User: The target is a lipocalin family protein from Pedobacter, possibly one domain of it: MKKSNSLLVILLTLTVALASCKKDEDDNATKILGKWKLKKEVEKEYLNNQLLGTDEYTYPSGAYVEFKSNGTLEWNEDGSDPETYRYSVDGDKLVVTEAADRQETFTIQELTSSKLTFSEVDEITIAPGQVEKEENQYLLEK

The starting binder is a 72-residue minibinder: DLIELLKKIKKLNPHFRKKAMRHLKRFMEYLRIFLEYMKNGGGSPERIEALERIIEYGLYKIQKILRRRKRR

The two are predicted to dock like this:
Amino acid sequence: MKKSNSLLVILLTLTVALASCKKDEDDNATKILGKWKLKKEVEKEYLNNQLLGTDEYTYPSGAYVEFKSNGTLEWNEDGSDPETYRYSVDGDKLVVTEAADRQETFTIQELTSSKLTFSEVDEITIAPGQVEKEENQYLLEK
Amino acid sequence: DLIELLKKIKKLNPHFRKKAMRHLKRFMEYLRIFLEYMKNGGGSPERIEALERIIEYGLYKIQKILRRRKRR
């Protein structure tokens, strides 16, 4: 019986330690908060895992994405007319719900105090053995 | 409606207009790949559904370029 209490404390400590290791990813929901300058969008397109091309776009001054603690974000690509979407962060996943309840799922690739990078991947099988994939990467700074 | 889509593409800045036209060109190539597959293997209900998915995917990619972009 007393051995069970010691094992429970050890298990709780391990659970906290595991949560702490995952906390850096789960802490992304807090770390992502605030206004990030939207700097660059990079698209890579593949056919059958062969890179077909890379497209880079540099956003104008004033572009931003602002993540708010109320579960909404503002996405503004030129500084004049923001769009507001609902979002959630779970680990390295950023889920954005756009108009008509369309969801986009991004993977957070980098999140520090000054840099945020997230990406999304779309793919389709055109025919057996013919797979097109597009990766879009967004680079932001504070 | 294709005409309205093309009108929206024309209003994009030059970078995104070129990007949208590149995706439209790639979409036409994907249709060609699919049609060759159908010619070599014959049609089926699954292939009709695959054609519909390819069309929807192509439109989806163009619409993503159009979303959140200012047109002028």

What is the site like?

Advisor: It is mostly strands, rich in glutamate and aspartate, with some aromatic and aliphatic residues among them. Every structure and binding effect here is computed, with nothing measured. Each variant is compared with the parent, the best binder so far.

User: What does Lys61→Val + Arg68→His do to the strength of the complex?

Advisor: It is predicted to weaken it. These third-helix residues form salt bridges in the parent, Lys61 with target Glu134 and Arg68 with target Glu98. The variant cannot be placed reliably, and either substitution could be responsible.

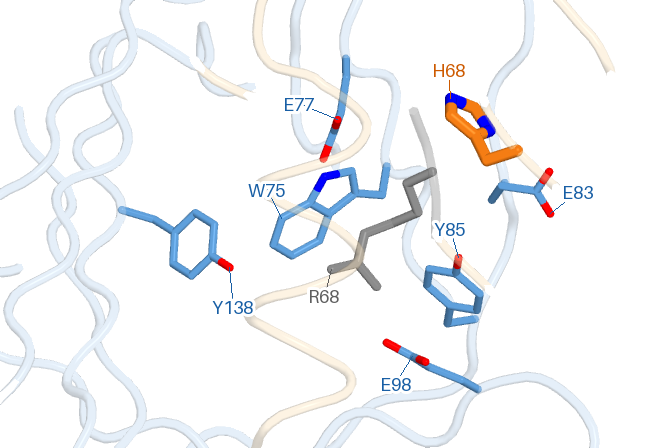
Arg68→His overlaid on the parent's pose near target Trp75, Glu98 and Tyr138, with the old side chain gray, the new orange and target residues blue. Each close-up shows one of several predicted models, with close polar atoms joined by dashes; only those that persist from model to model count as bonds in the text.

User: If Phe16→Tyr were the only difference, would binding stay the same?

Advisor: Yes, roughly, by prediction. In the binder's second helix, the ring trades contact with target Tyr57 for a hydrogen bond to target Glu77, apparently an even exchange. The parent stays.

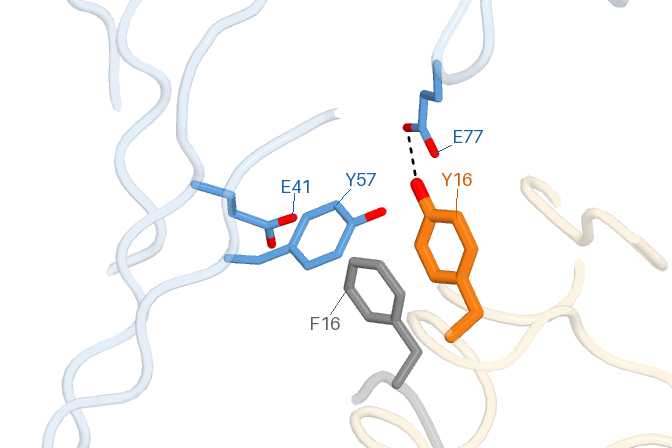
Phe16→Tyr with target Glu41, Tyr57 and Glu77.

User: Which binds more strongly, Ile54→Thr or the parent?

Advisor: The variant is predicted to, and becomes the parent. In the third helix, isoleucine rests against target Ile126, whereas threonine only grazes target residues 124 to 126. Binder Arg22 and Arg26 find new salt bridges, though other contacts go. A smaller side chain may let the helices settle better.

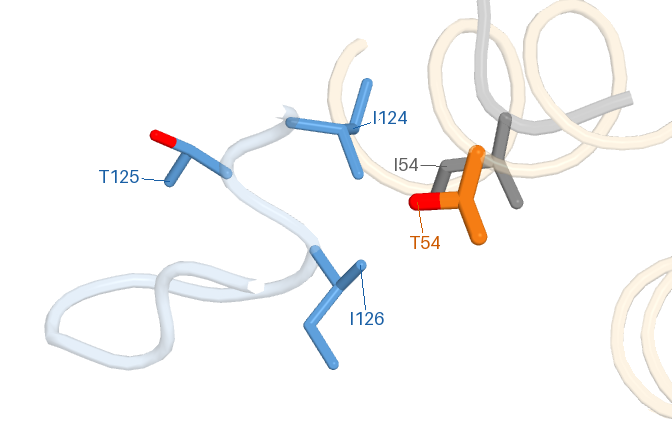
Ile54→Thr with target Ile124, Thr125 and Ile126.

User: Is Gln63→Glu bad news for binding?

Advisor: Yes, predicted binding is far worse, with no dependable pose. This third-helix glutamine has no steady target partner, so lost contacts do not explain it. Repulsion between the added negative charge and the acidic site is plausible.

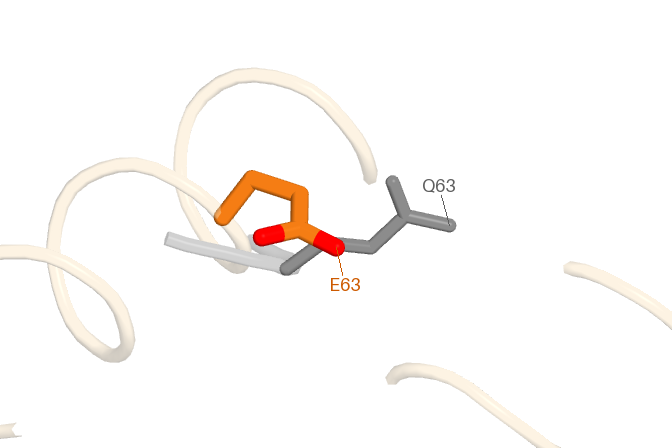
Gln63→Glu, with no target residue close enough to draw.

User: How does Ala50→Arg + Arg69→His affect the complex?

Advisor: It strengthens it greatly in the model, giving a new parent. In the third helix, Ala50 hardly reaches target Ile126, while arginine lies along target Ile126, Ala127 and Pro128. In the binder's tail, His69 replaces salt bridges to target Glu41 and Glu77 with a hydrogen bond to Glu77. The credit cannot be divided between them.

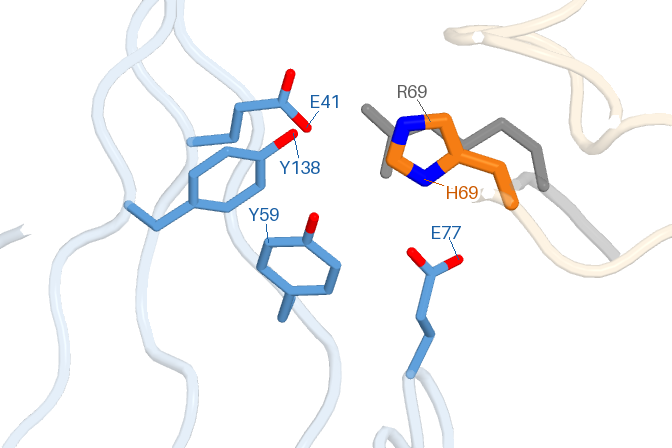
Arg69→His with target Glu41, Tyr59, Glu77 and Tyr138.

User: With Arg68→His alone, would binding be unchanged?

Advisor: No, it is expected to decrease. Arginine bridges target Glu98 and Glu120, touches Trp75 and Phe106, and hydrogen-bonds to Tyr138. Histidine manages only a hydrogen bond to target Glu98 and contact with Glu104, probably because it is shorter and mostly uncharged.

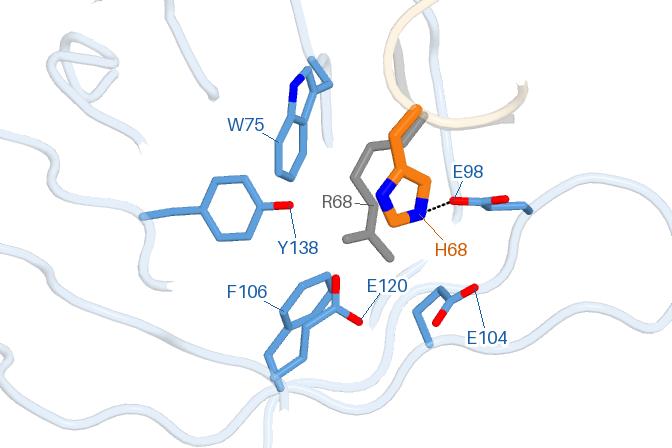
Arg68→His with target Trp75, Glu98, Phe106, Glu120 and Tyr138.

User: How does His15→Tyr rank against the parent?

Advisor: They look equivalent in the prediction, so the parent stays. This second-helix histidine leans on target Tyr57. Tyrosine also covers target Asp55 and Glu56, without evident benefit.

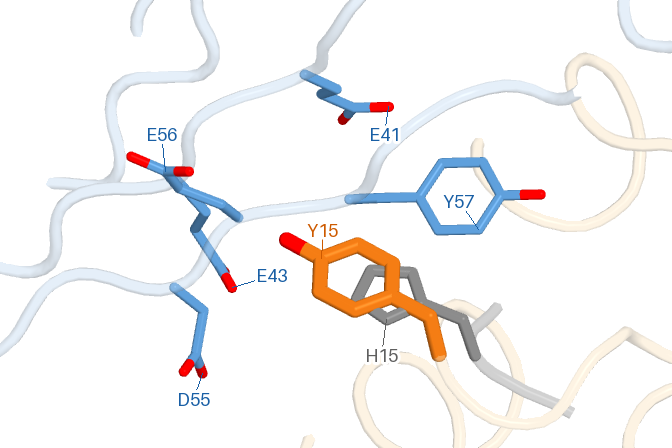
His15→Tyr with target Asp55, Glu56 and Tyr57.

User: Does Gly58→Phe hurt binding?

Advisor: No, predicted binding improves, and this becomes the parent. Glycine has no steady target contact, whereas phenylalanine reaches from the third helix to target Ile126, as binder Tyr30 now does too. Covering that hydrophobic side chain probably helps, and replacing glycine may also steady the helix.

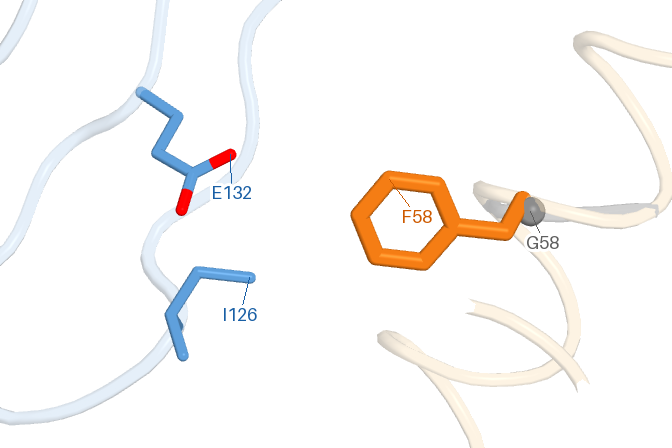
Gly58→Phe with target Ile126 and Glu132.

User: What does His15→Tyr do to this new parent's complex?

Advisor: Nothing notable is predicted, and it is not kept. Tyrosine again extends the contact from target Tyr57 to Asp55 and Glu56. Touching more residues need not mean a better fit.

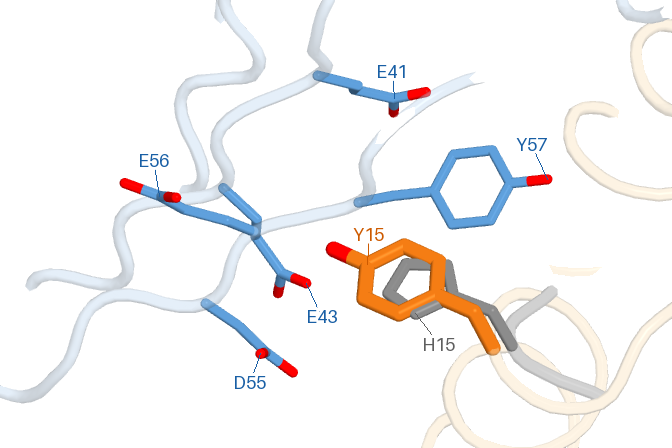
His15→Tyr with target Glu41, Glu43, Asp55, Glu56 and Tyr57.

User: Would binding remain the same with only Lys64→Asn?

Advisor: No, the model has it decreasing. From the third helix, lysine forms salt bridges with target Glu120 and Asp122. Short, neutral asparagine forms neither and merely brushes the nearby glutamates, which likely explains the drop.

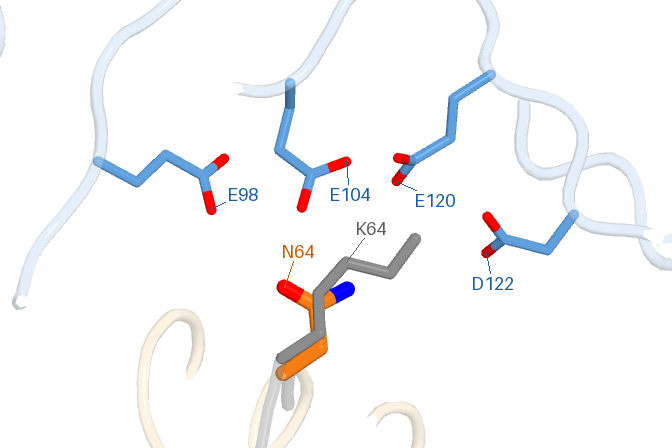
Lys64→Asn with target Glu98, Glu104, Glu120 and Asp122.

User: Between Phe16→Arg and the parent, which binds more strongly?

Advisor: The parent, by prediction. Phenylalanine sits against target Glu41 and Tyr57. Arginine gains salt bridges to target Glu41 and Glu77 and a hydrogen bond to Tyr59, but leaves Tyr57, as does binder Asn13. The ring's fit seems worth more than added charge.

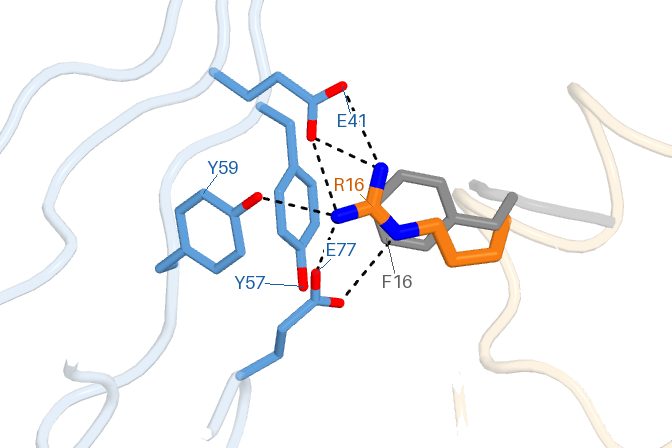
Phe16→Arg with target Glu41, Tyr57, Tyr59 and Glu77.

User: Is Phe16→Tyr bad news for the current parent?

Advisor: It is predicted to be neither good nor bad, so phenylalanine stays. Tyrosine preserves the ring's contacts with target Glu41 and Tyr57, adding hydrogen bonds to target Glu41 and Tyr59. Those may only repay the cost of taking the hydroxyl out of water.

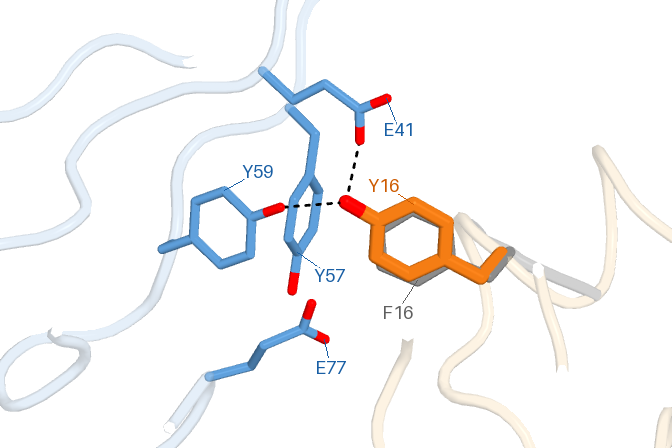
Phe16→Tyr with target Glu41, Tyr57, Tyr59 and Glu77.

User: What does Thr54→Val do to the complex's strength?

Advisor: Little, in the model, and threonine stays. Threonine now touches target Ile126, and valine touches both Ile124 and Ile126, though binder Tyr30, Arg50 and Phe58 lose contact with Ile126. The two side chains are similar in size, suggesting that size matters more here than the hydroxyl.

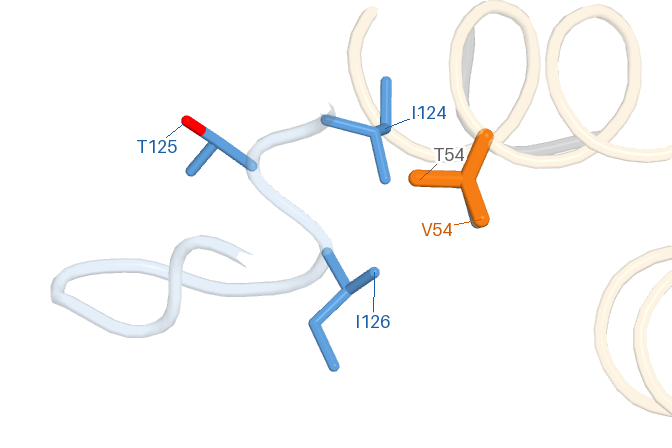
Thr54→Val with target Ile124, Thr125 and Ile126.

User: If Lys64→Glu were the sole change, would binding hold steady?

Advisor: No, it is predicted to fall. Two salt bridges give way to a negative charge beside target Glu104, Glu120 and Asp122. Together with the asparagine result, this suggests the position needs a positive charge.

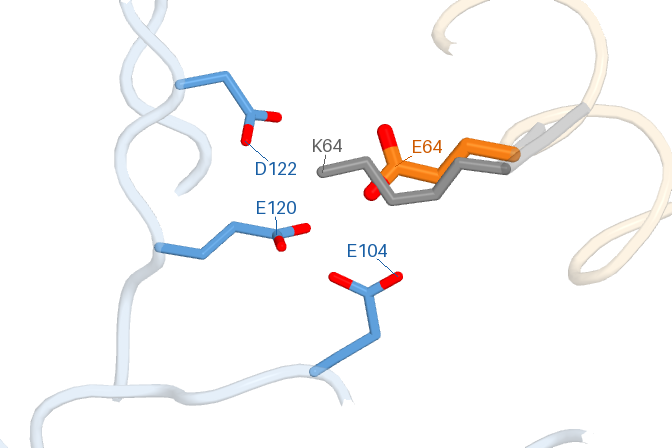
Lys64→Glu with target Glu104, Glu120 and Asp122.

User: Where does Arg68→Gly + His69→Asp rank against the parent?

Advisor: The parent's predicted binding is far stronger, and the variant adopts a different pose. Arg68's network with target Glu98, Phe106, Glu120 and Tyr138 disappears, along with His69's hydrogen bond to target Glu77. Asp69 instead meets target Arg102, which Gly68 just skims. Removing a positive charge and adding a negative one probably both contribute.

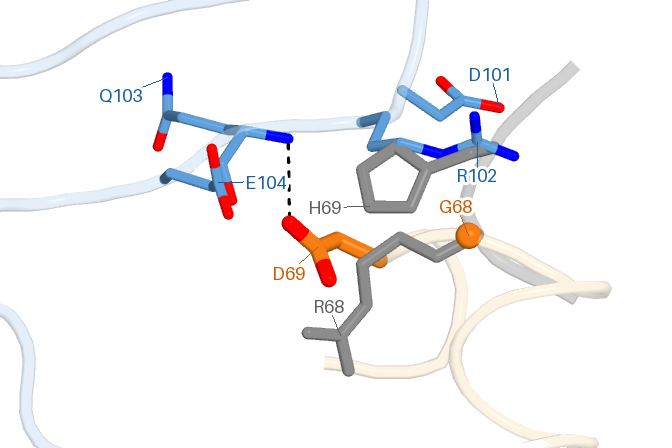
Arg68→Gly + His69→Asp, with the parent overlaid on the new pose, near target Asp101, Arg102, Gln103 and Glu104.

User: Is Arg71→Lys + Arg72→Asn harmful to binding?

Advisor: No, the predicted effect is neutral, and the parent stays. Position 71, in the tail, has no steady partner either way. Position 72 exchanges a salt bridge to target Asp78 for a hydrogen bond to target Asp81. The tail's tip seems tolerant.

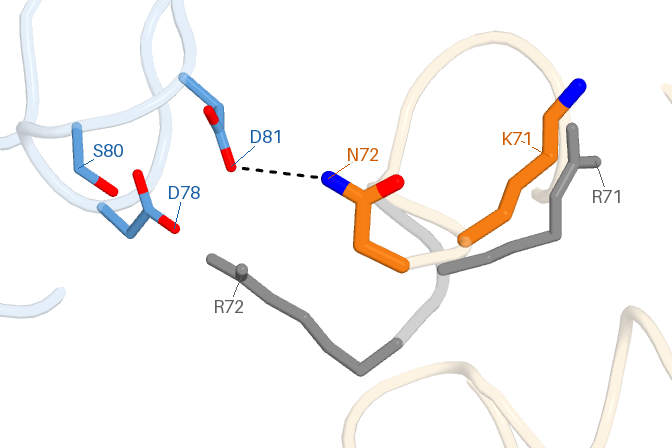
Arg71→Lys + Arg72→Asn with target Asp78, Ser80 and Asp81.

User: What does Phe16→Leu do to the complex?

Advisor: It weakens it in the model. Leucine loses the ring's contacts with target Glu41 and Tyr57 and scarcely reaches target Glu77. With tyrosine tolerated and arginine disfavored, the position appears to want an aromatic ring, beyond simple hydrophobicity.

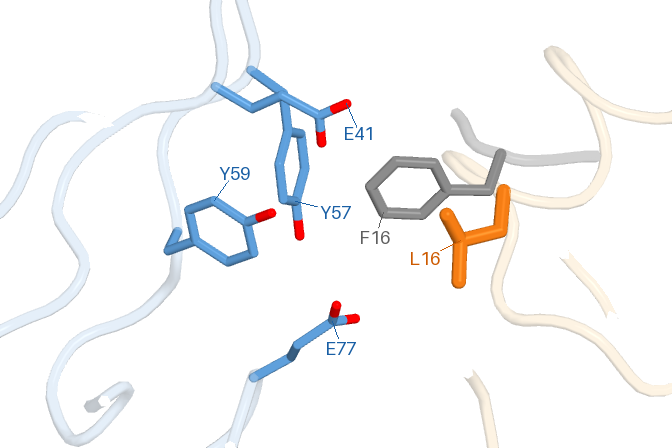
Phe16→Leu with target Glu41, Tyr57, Tyr59 and Glu77.

User: Would His15→Ser + His69→Ile leave binding as it is?

Advisor: No, a large decrease is predicted. Serine retains the contact with target Tyr57, but Ile69 loses the hydrogen bond to target Glu77 and finds no steady partner. Binder Arg67 and Arg68 also lose salt bridges to target Glu104 and Glu98, respectively. That casts suspicion on position 69, though neither substitution is tested alone.

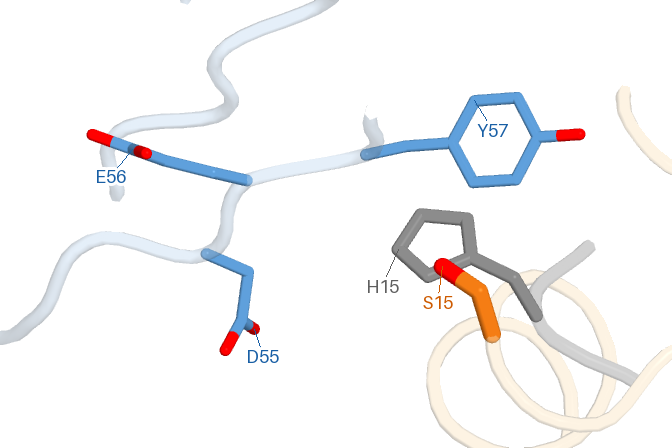
His15→Ser with target Asp55, Glu56 and Tyr57.

User: How does Leu5→Ile + His15→Tyr rank against the parent?

Advisor: Their predicted binding is about equal, so the parent stays. Neither leucine nor isoleucine at position 5, in the first helix, steadily touches the target. Tyr15 again adds target Asp55 and Glu56 to its contact with Tyr57, to no clear advantage.

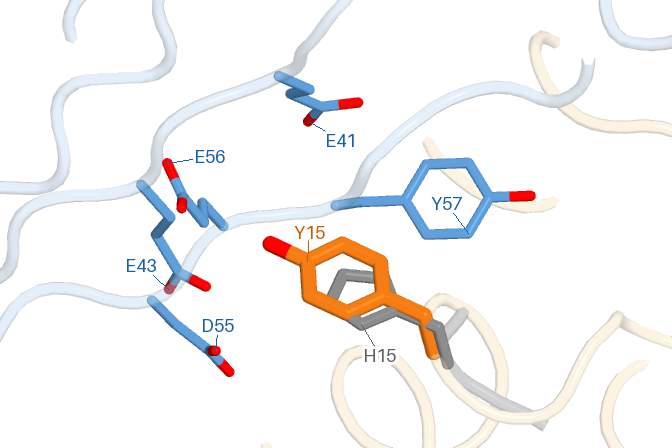
His15→Tyr with target Asp55, Glu56 and Tyr57.

User: Which design is best overall?

Advisor: The one carrying Ala50→Arg + Ile54→Thr + Gly58→Phe + Arg69→His, with a confidently modelled interface and far better predicted binding than the start: DLIELLKKIKKLNPHFRKKAMRHLKRFMEYLRIFLEYMKNGGGSPERIERLERTIEYFLYKIQKILRRHKRR

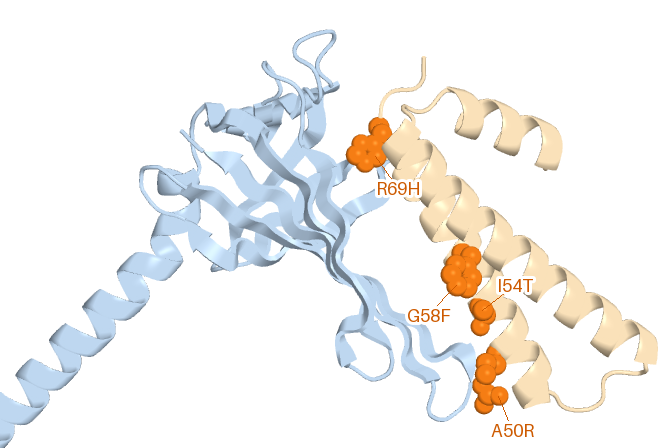
The final complex, with the target pale blue, the binder pale orange and side chains that differ from the start as orange spheres.

User: What does this target want from a binder?

Advisor: The predictions favor long, positive side chains facing its acidic strands, especially binder Lys64 against target Glu120 and Asp122, and binder Arg68 against target Glu98 and Glu120. Binder Lys19, Arg26, Lys61 and Arg67 add further salt bridges.

They also favor covering target Ile126 with binder Tyr30, Arg50, Phe58 and a compact threonine or valine at 54. Binder position 16 does best with an aromatic ring against target Tyr57. His69's hydrogen bond to target Glu77 may help, though it is never tested in isolation.

They disfavor glutamate at binder positions 63 and 64, shorter neutral residues at 64 and 68, and leucine or arginine at 16. Tyrosine at 15 and the substitutions tried at the tail's tip offer no predicted gain.